# Designing a minibinder for a polyketide synthase carrier domain

The most distinctive residue of this site was the serine of an Asp-Ser-Leu motif, the usual attachment point for a carrier domain's phosphopantetheine arm. Here it began a helix in the target, the carrier domain of probable polyketide synthase 8/35 from Dictyostelium discoideum. All structures and outcomes below were predicted by computation, and none was measured.

Target sequence: IGNKNIDELFIEKVSELFSTDQSRINKNLRLIDYGADSLIIVQLKNWIDKEIGINLITIKQLQNNTINISIKMILNSL

Starting binder, 80 residues: SMREKFRKIFIKKFKEKAKKHPNLKISDETIESLADLLLDDIIREYKEPGIPEEIEETFEIFIDGEDLDISQELKILVND

A script chose the swaps, making each mutant from the parent sequence, the best design up to that point.

1. Leu38Lys changed a residue on binder helix 2 that rested against target Ile59. The mutant underperformed in silico. The lysine reached target Val42 and Ile59, but binder helix 3 lost contacts, including the salt bridge from its Glu54 to target Lys60. A charged group probably sat poorly beside these hydrophobic side chains.

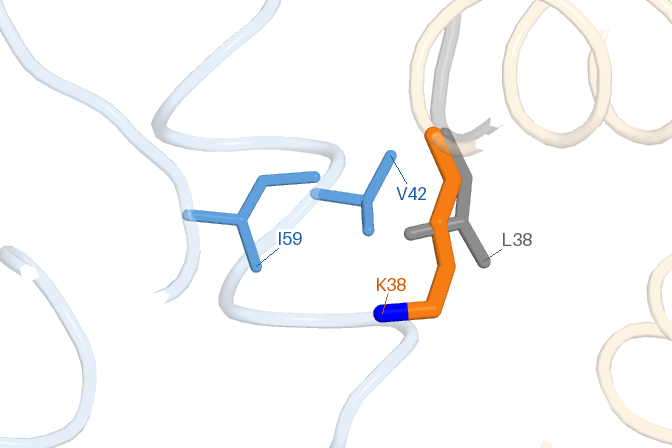
Leu38Lys with target Val42 and Ile59, showing the old side chain in gray, the new one in orange and target residues in blue. Each close-up shows one of several predicted models, with close polar atoms joined by dashes; the text follows the consensus of the predictions, so the two can differ.

2. Phe14Glu was paired with Asn23Gln. Phe14, on binder helix 1, covered target Ser38, Leu39 and Val42, while the loop residue Asn23 grazed target Ser19. The pair was strongly disfavored by the calculation, and no reliable binding arrangement emerged. Placing a carboxylate on a largely nonpolar patch was a plausible cause, although the swaps were not separated.

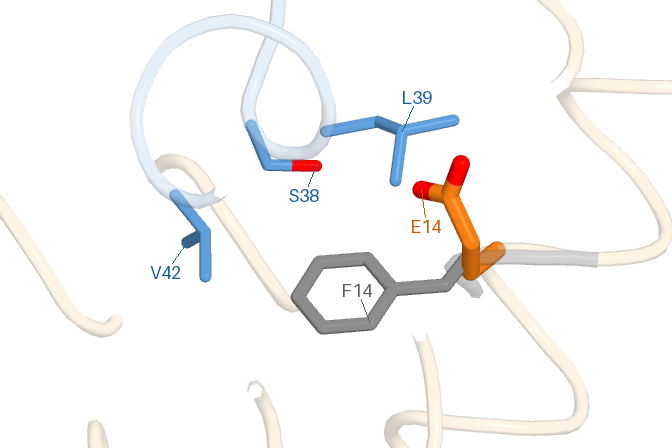
Phe14Glu, overlaid on the parent's pose, with target Ser38, Leu39 and Val42.

3. His21Asn came with Glu54Trp. The binder's loop histidine hydrogen-bonded to target Asp37 and touched Ile40, and its helix 3 glutamate paired with target Lys60. The combination was computed to be unfavorable. Asn21 made no lasting contact, and Trp54 lay against the lysine without offering an opposite charge. Either lost polar interaction could have mattered.

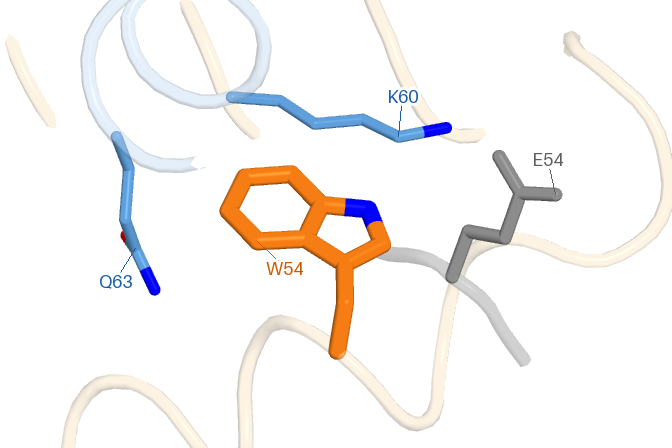
Glu54Trp with target Lys60 and Gln63.

4. Ile61Val shortened a side chain on binder helix 3 that met target Ser38 and Gln63. The swap was computed to be roughly neutral and was not kept. Valine only brushed Gln63, suggesting that the isoleucine's contacts had contributed little.

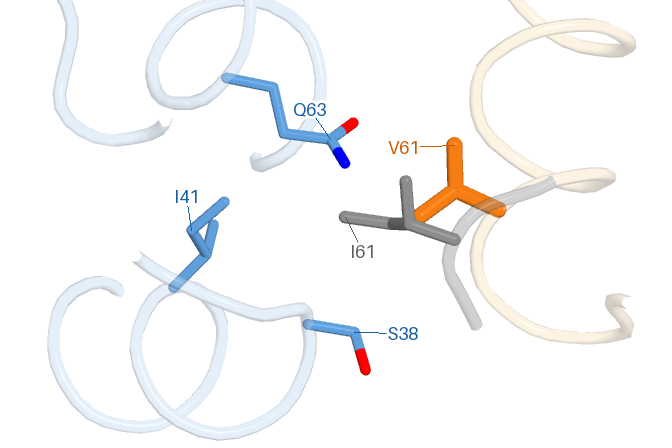
Ile61Val with target Ser38, Ile41 and Gln63.

5. Ile26Val trimmed a binder loop residue lying against target Leu39 and Gln43. The mutant roughly matched the parent sequence in silico, and isoleucine stayed. Valine scarcely reached either target residue, so close packing from this position seemed dispensable.

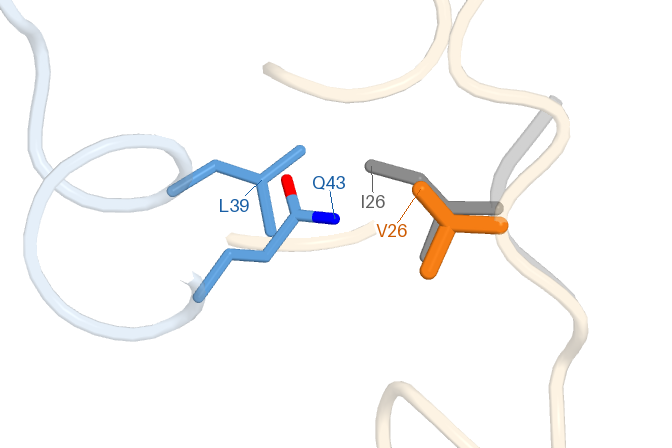
Ile26Val with target Leu39 and Gln43.

6. Leu34Ile altered binder helix 2 where it met target Val42, Gln43 and Asn46. This swap was computed to be highly unfavorable, leaving no dependable model of the complex. Since the two residues are equal in size, shape was the likely cause: isoleucine branches next to the backbone, which may have disturbed the helix or its packing.

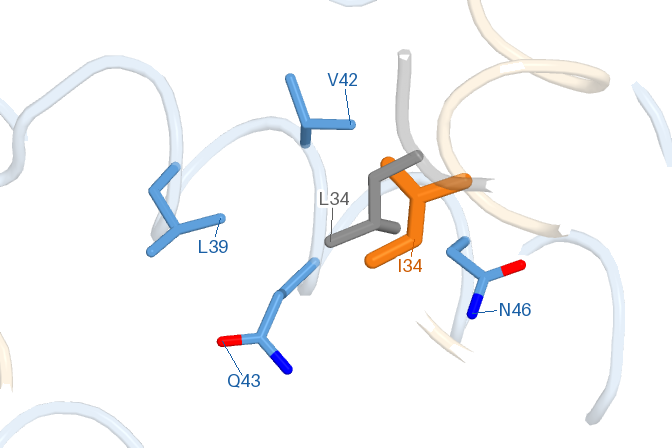
Leu34Ile with target Leu39, Val42, Gln43 and Asn46.

7. Leu24Trp and Thr58Phe added two aromatic side chains to the binder. The loop leucine had skimmed target Glu16, Leu17 and Gln43, and the helix 3 threonine had leaned on target Lys60. The mutant underperformed badly in silico and could not be placed on the target with confidence. Either bulky group might have caused crowding.

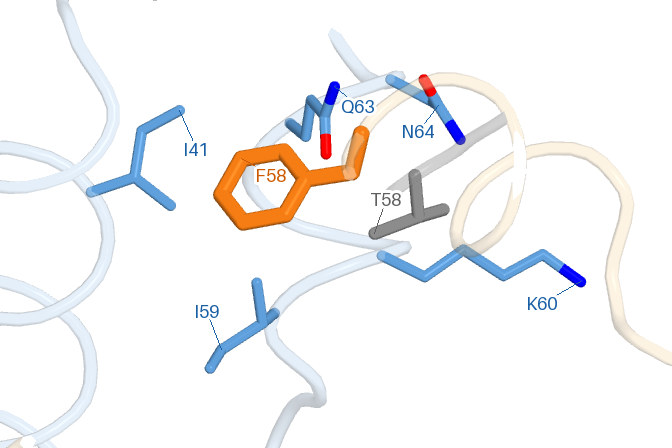
Thr58Phe, overlaid on the parent's pose, with target Ile41, Ile59, Lys60, Gln63 and Asn64.

8. Ile26Leu revisited the binder loop position beside target Leu39 and Gln43. The calculation was about indifferent to it, and the parent sequence stood. Leucine preserved both contacts, and binder Asn23 gained a hydrogen bond to target Ser19 without evident benefit. The position appeared to accept several aliphatic shapes.

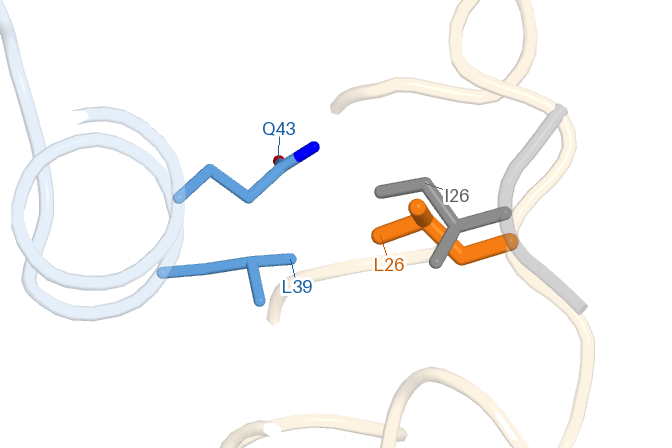
Ile26Leu with target Leu39 and Gln43.

9. Ile26Ser was combined with Asp41Tyr. The isoleucine touched target Leu39 and Gln43, while the aspartate, on binder helix 2, formed a salt bridge with target Lys45 and a hydrogen bond to the backbone of target Ile59. The mutant was heavily disfavored by the calculation, with no trustworthy docked structure. A more polar loop, the missing charge pair or the tyrosine's bulk could each have contributed.

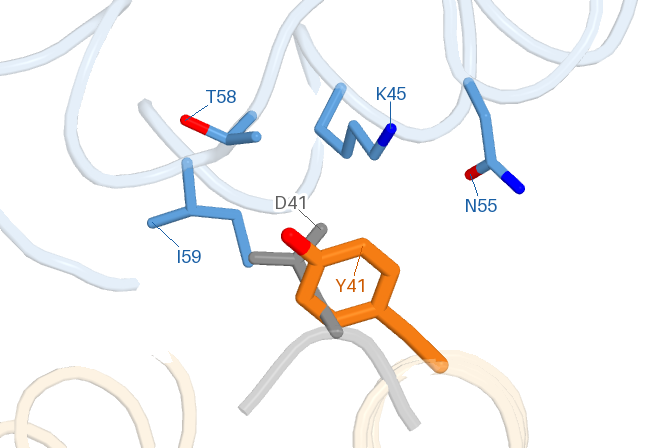
Asp41Tyr with target Lys45, Asn55, Thr58 and Ile59.

10. Leu24Met accompanied Ile61Phe. Binder Leu24 had only glancing contact with target Glu16, Leu17 and Gln43, and binder Ile61 met target Ser38 and Gln63. The mutant outperformed the parent sequence in silico, and both swaps were carried forward. The methionine settled on target Leu39 and Gln43, while the phenylalanine spread across target Asp37, Ser38, Ile41 and Gln63. Binder Thr58 also gained a hydrogen bond to target Gln63. Fuller coverage around the motif probably helped, though neither swap could be credited alone.

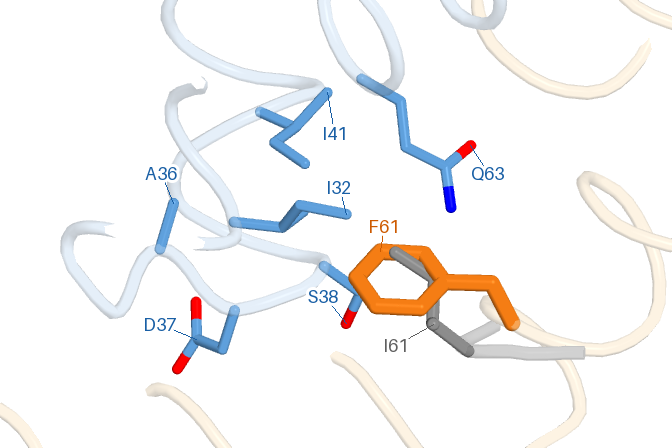
Ile61Phe with target Ile32, Ala36, Asp37, Ser38, Ile41 and Gln63.

11. Phe14Ile replaced the binder ring lying over target Ser38, Leu39 and Val42. It was computed to be very unfavorable. Isoleucine retained just a faint touch on target Leu39. Hydrophobicity alone was apparently insufficient without the ring's reach and broad face.

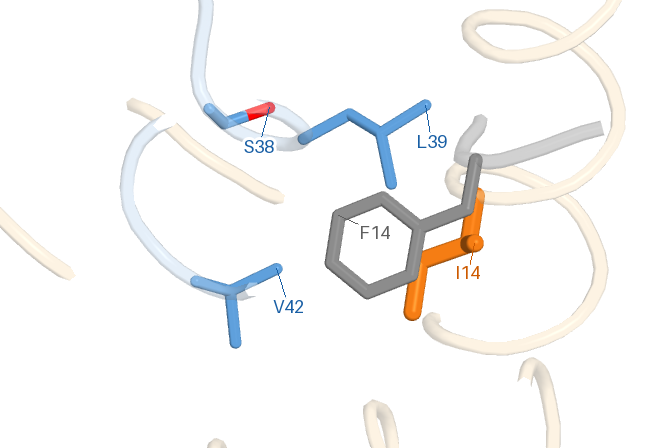
Phe14Ile with target Ser38, Leu39 and Val42.

12. Leu34Tyr enlarged the binder side chain facing target Val42, Gln43 and Asn46. The mutant came out about level in silico and was not adopted. Tyrosine held those contacts and added target Leu39. Set beside Leu34Ile, this suggested that the position tolerated extra bulk better than branching near the backbone.

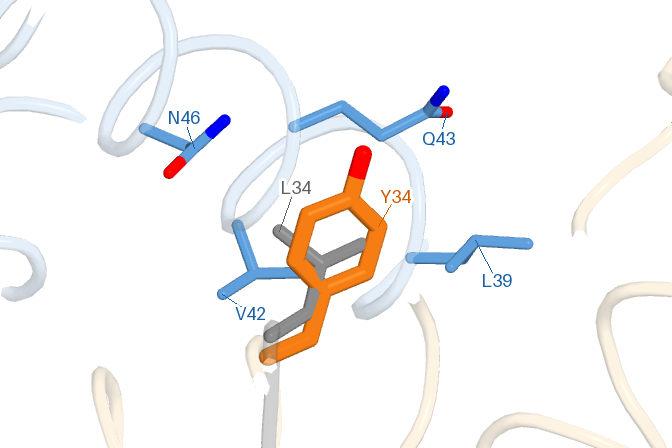
Leu34Tyr with target Leu39, Val42, Gln43 and Asn46.

13. Phe14Val and Glu45Asp shortened two binder side chains. The ring covered target Ser38, Leu39 and Val42, and the helix 2 glutamate hydrogen-bonded to target Thr58 and paired with target Lys60. The calculation strongly disfavored the mutant and gave it no convincing placement. Given Phe14Ile, losing the ring may have been enough, so the aspartate's effect remained unknown.

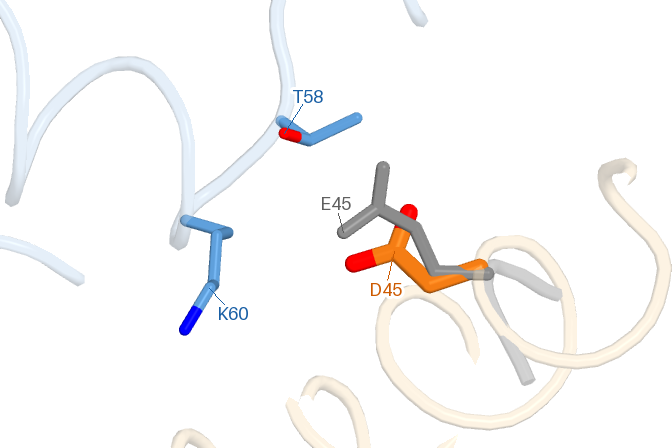
Glu45Asp with target Thr58 and Lys60.

14. Leu38His returned to the binder leucine next to target Ile59. The mutant underperformed by a wide margin in silico. Histidine still touched Ile59, but binder Thr58 lost its hydrogen bond to target Gln63, and binder Glu45 no longer lay against target Lys60. These shifts hardly explained so large a drop, but as with lysine, a polar group probably suited this spot poorly.

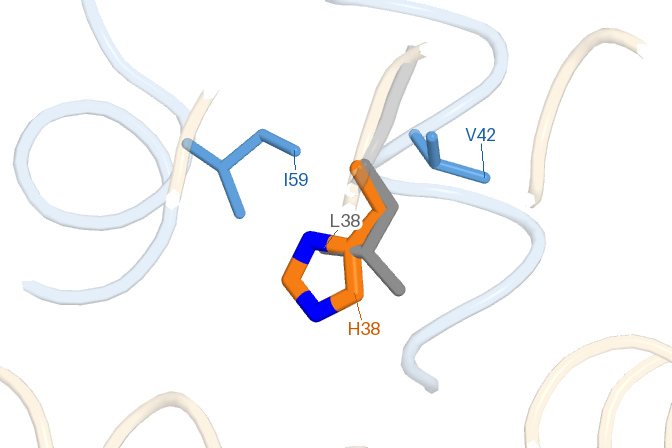
Leu38His with target Val42 and Ile59.

15. Arg44Tyr was joined by Phe61Tyr. The arginine, on binder helix 2, just reached target Asn55, and the phenylalanine spanned target Asp37, Ser38, Ile41 and Gln63. The pair was disfavored by the calculation. Tyr44 found no stable partner, while Tyr61 hydrogen-bonded to the backbone of target Ser38 but left Asp37 and Ile41. The salt bridge from binder Glu45 to target Lys60 also disappeared. The new bond seemingly did not repay these losses.

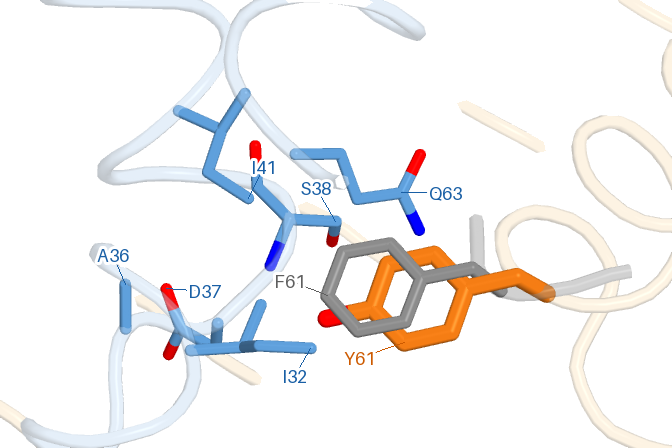
Phe61Tyr with target Ile32, Ala36, Asp37, Ser38, Ile41 and Gln63.

16. Leu37Phe changed a residue on binder helix 2 that lay along target Lys45 and Asn46. The swap was computed to be favorable and entered the parent sequence. The ring kept both contacts and extended to target Val42 and Asp49, and binder Leu38 now met Val42 too. Broader packing apparently outweighed the loss of the hydrogen bond from binder Asp41 to the target backbone.

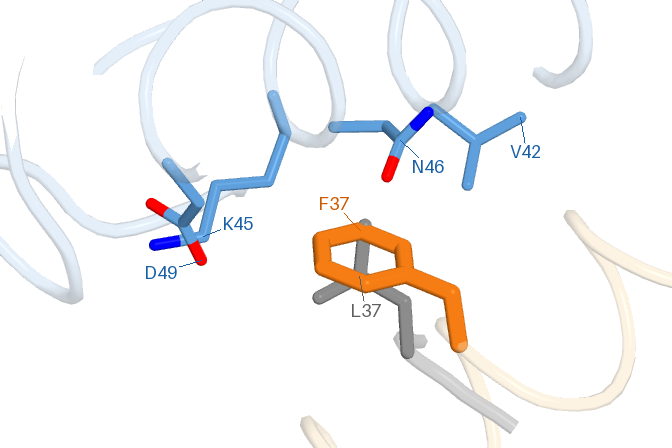
Leu37Phe with target Val42, Lys45, Asn46 and Asp49.

17. His21Arg and Ile51Asn altered two binder loops. The histidine hydrogen-bonded to target Asp37 and touched Ile40, whereas the isoleucine had no persistent target contact. The mutant was favored by the calculation, and both swaps were retained. Arginine formed a salt bridge with target Asp37, hydrogen-bonded to the backbone of target Gly35 and stayed against Ile40, which binder Met24 now also reached. Asn51 still had no steady partner, making arginine the likelier contributor, though it was never tested alone.

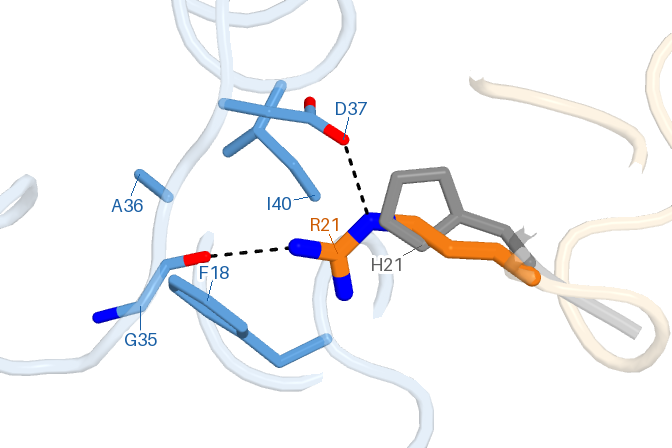
His21Arg with target Phe18, Gly35, Ala36, Asp37 and Ile40.

18. Phe14Pro and Phe62Leu removed two binder rings. Both touched target Ser38 and Val42, with the first also on target Leu39 and the second, from helix 3, on target Ile59. The result was computed to be severely unfavorable. Proline merely grazed Leu39, and leucine hardly reached Ser38 and Val42. Thinner packing was the probable cause, and proline may also have distorted helix 1.

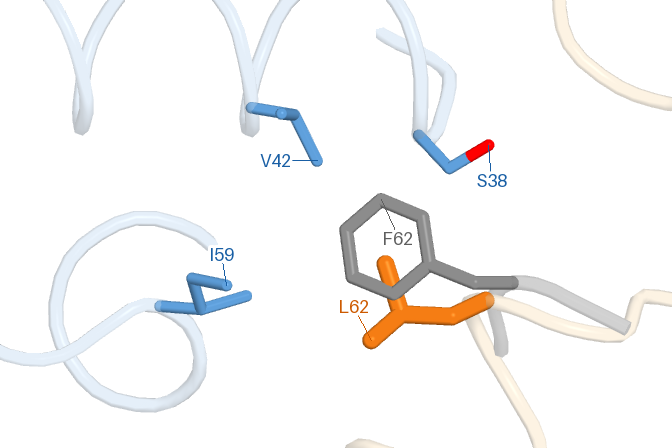
Phe62Leu with target Ser38, Val42 and Ile59.

19. Ile26Lys was made with Arg44Met. Binder Ile26 by now only brushed target Leu39 and Gln43, while binder Arg44 hydrogen-bonded to target Asn55 and sat near the positive charge of target Lys45. The mutant greatly underperformed in silico. The new lysine skimmed target Glu16, and methionine touched Asn55 without the hydrogen bond. Binder Glu29 gained a salt bridge to target Lys50, but binder Leu34 came away from target Val42. The binder may have shifted, with either swap responsible.

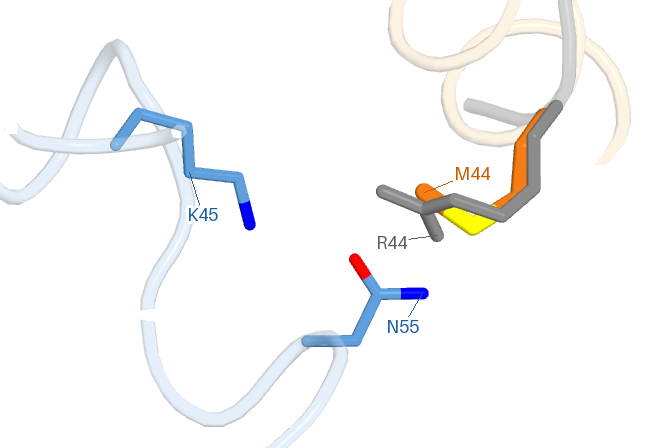
Arg44Met with target Lys45 and Asn55.

The best design overall was mutant 17, which carried His21Arg, Leu24Met, Leu37Phe, Ile51Asn and Ile61Phe. It far outperformed the starting binder in silico, and its interface was predicted with confidence.

Final sequence: SMREKFRKIFIKKFKEKAKKRPNMKISDETIESLADFLLDDIIREYKEPGNPEEIEETFEFFIDGEDLDISQELKILVND

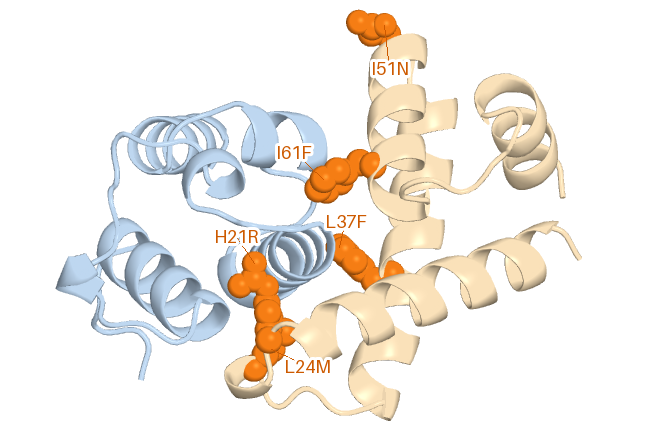
The whole final complex, with the target in pale blue, the binder in pale orange and side chains that differ from the start as orange spheres.

Above all, the predictions favored broad hydrophobic coverage of the target helix running from Ser38 to Asp49. Binder Phe14, Leu34, Phe37, Leu38 and Phe62 converged on target Val42, flanked by Met24 on target Leu39 and Ile40, and by Phe61 on target Ser38 and Ile41. Single swaps supported phenylalanine at binder positions 14 and 37, leucine or tyrosine at 34, and leucine over polar residues at 38. The evidence for Met24, Phe61 and Phe62 came from paired swaps.

Around that core, the favored design matched charges, with binder Arg21 against target Asp37, binder Asp41 against target Lys45, and binder Glu57 against target Lys60. Binder position 26 accepted isoleucine, leucine or valine. The predictions argued against shrinking binder Phe14, branching near the backbone at 34, or placing lysine or histidine at 38. Less directly, they also argued against polar residues at 26 and against trading the binder's salt bridges for aromatic bulk.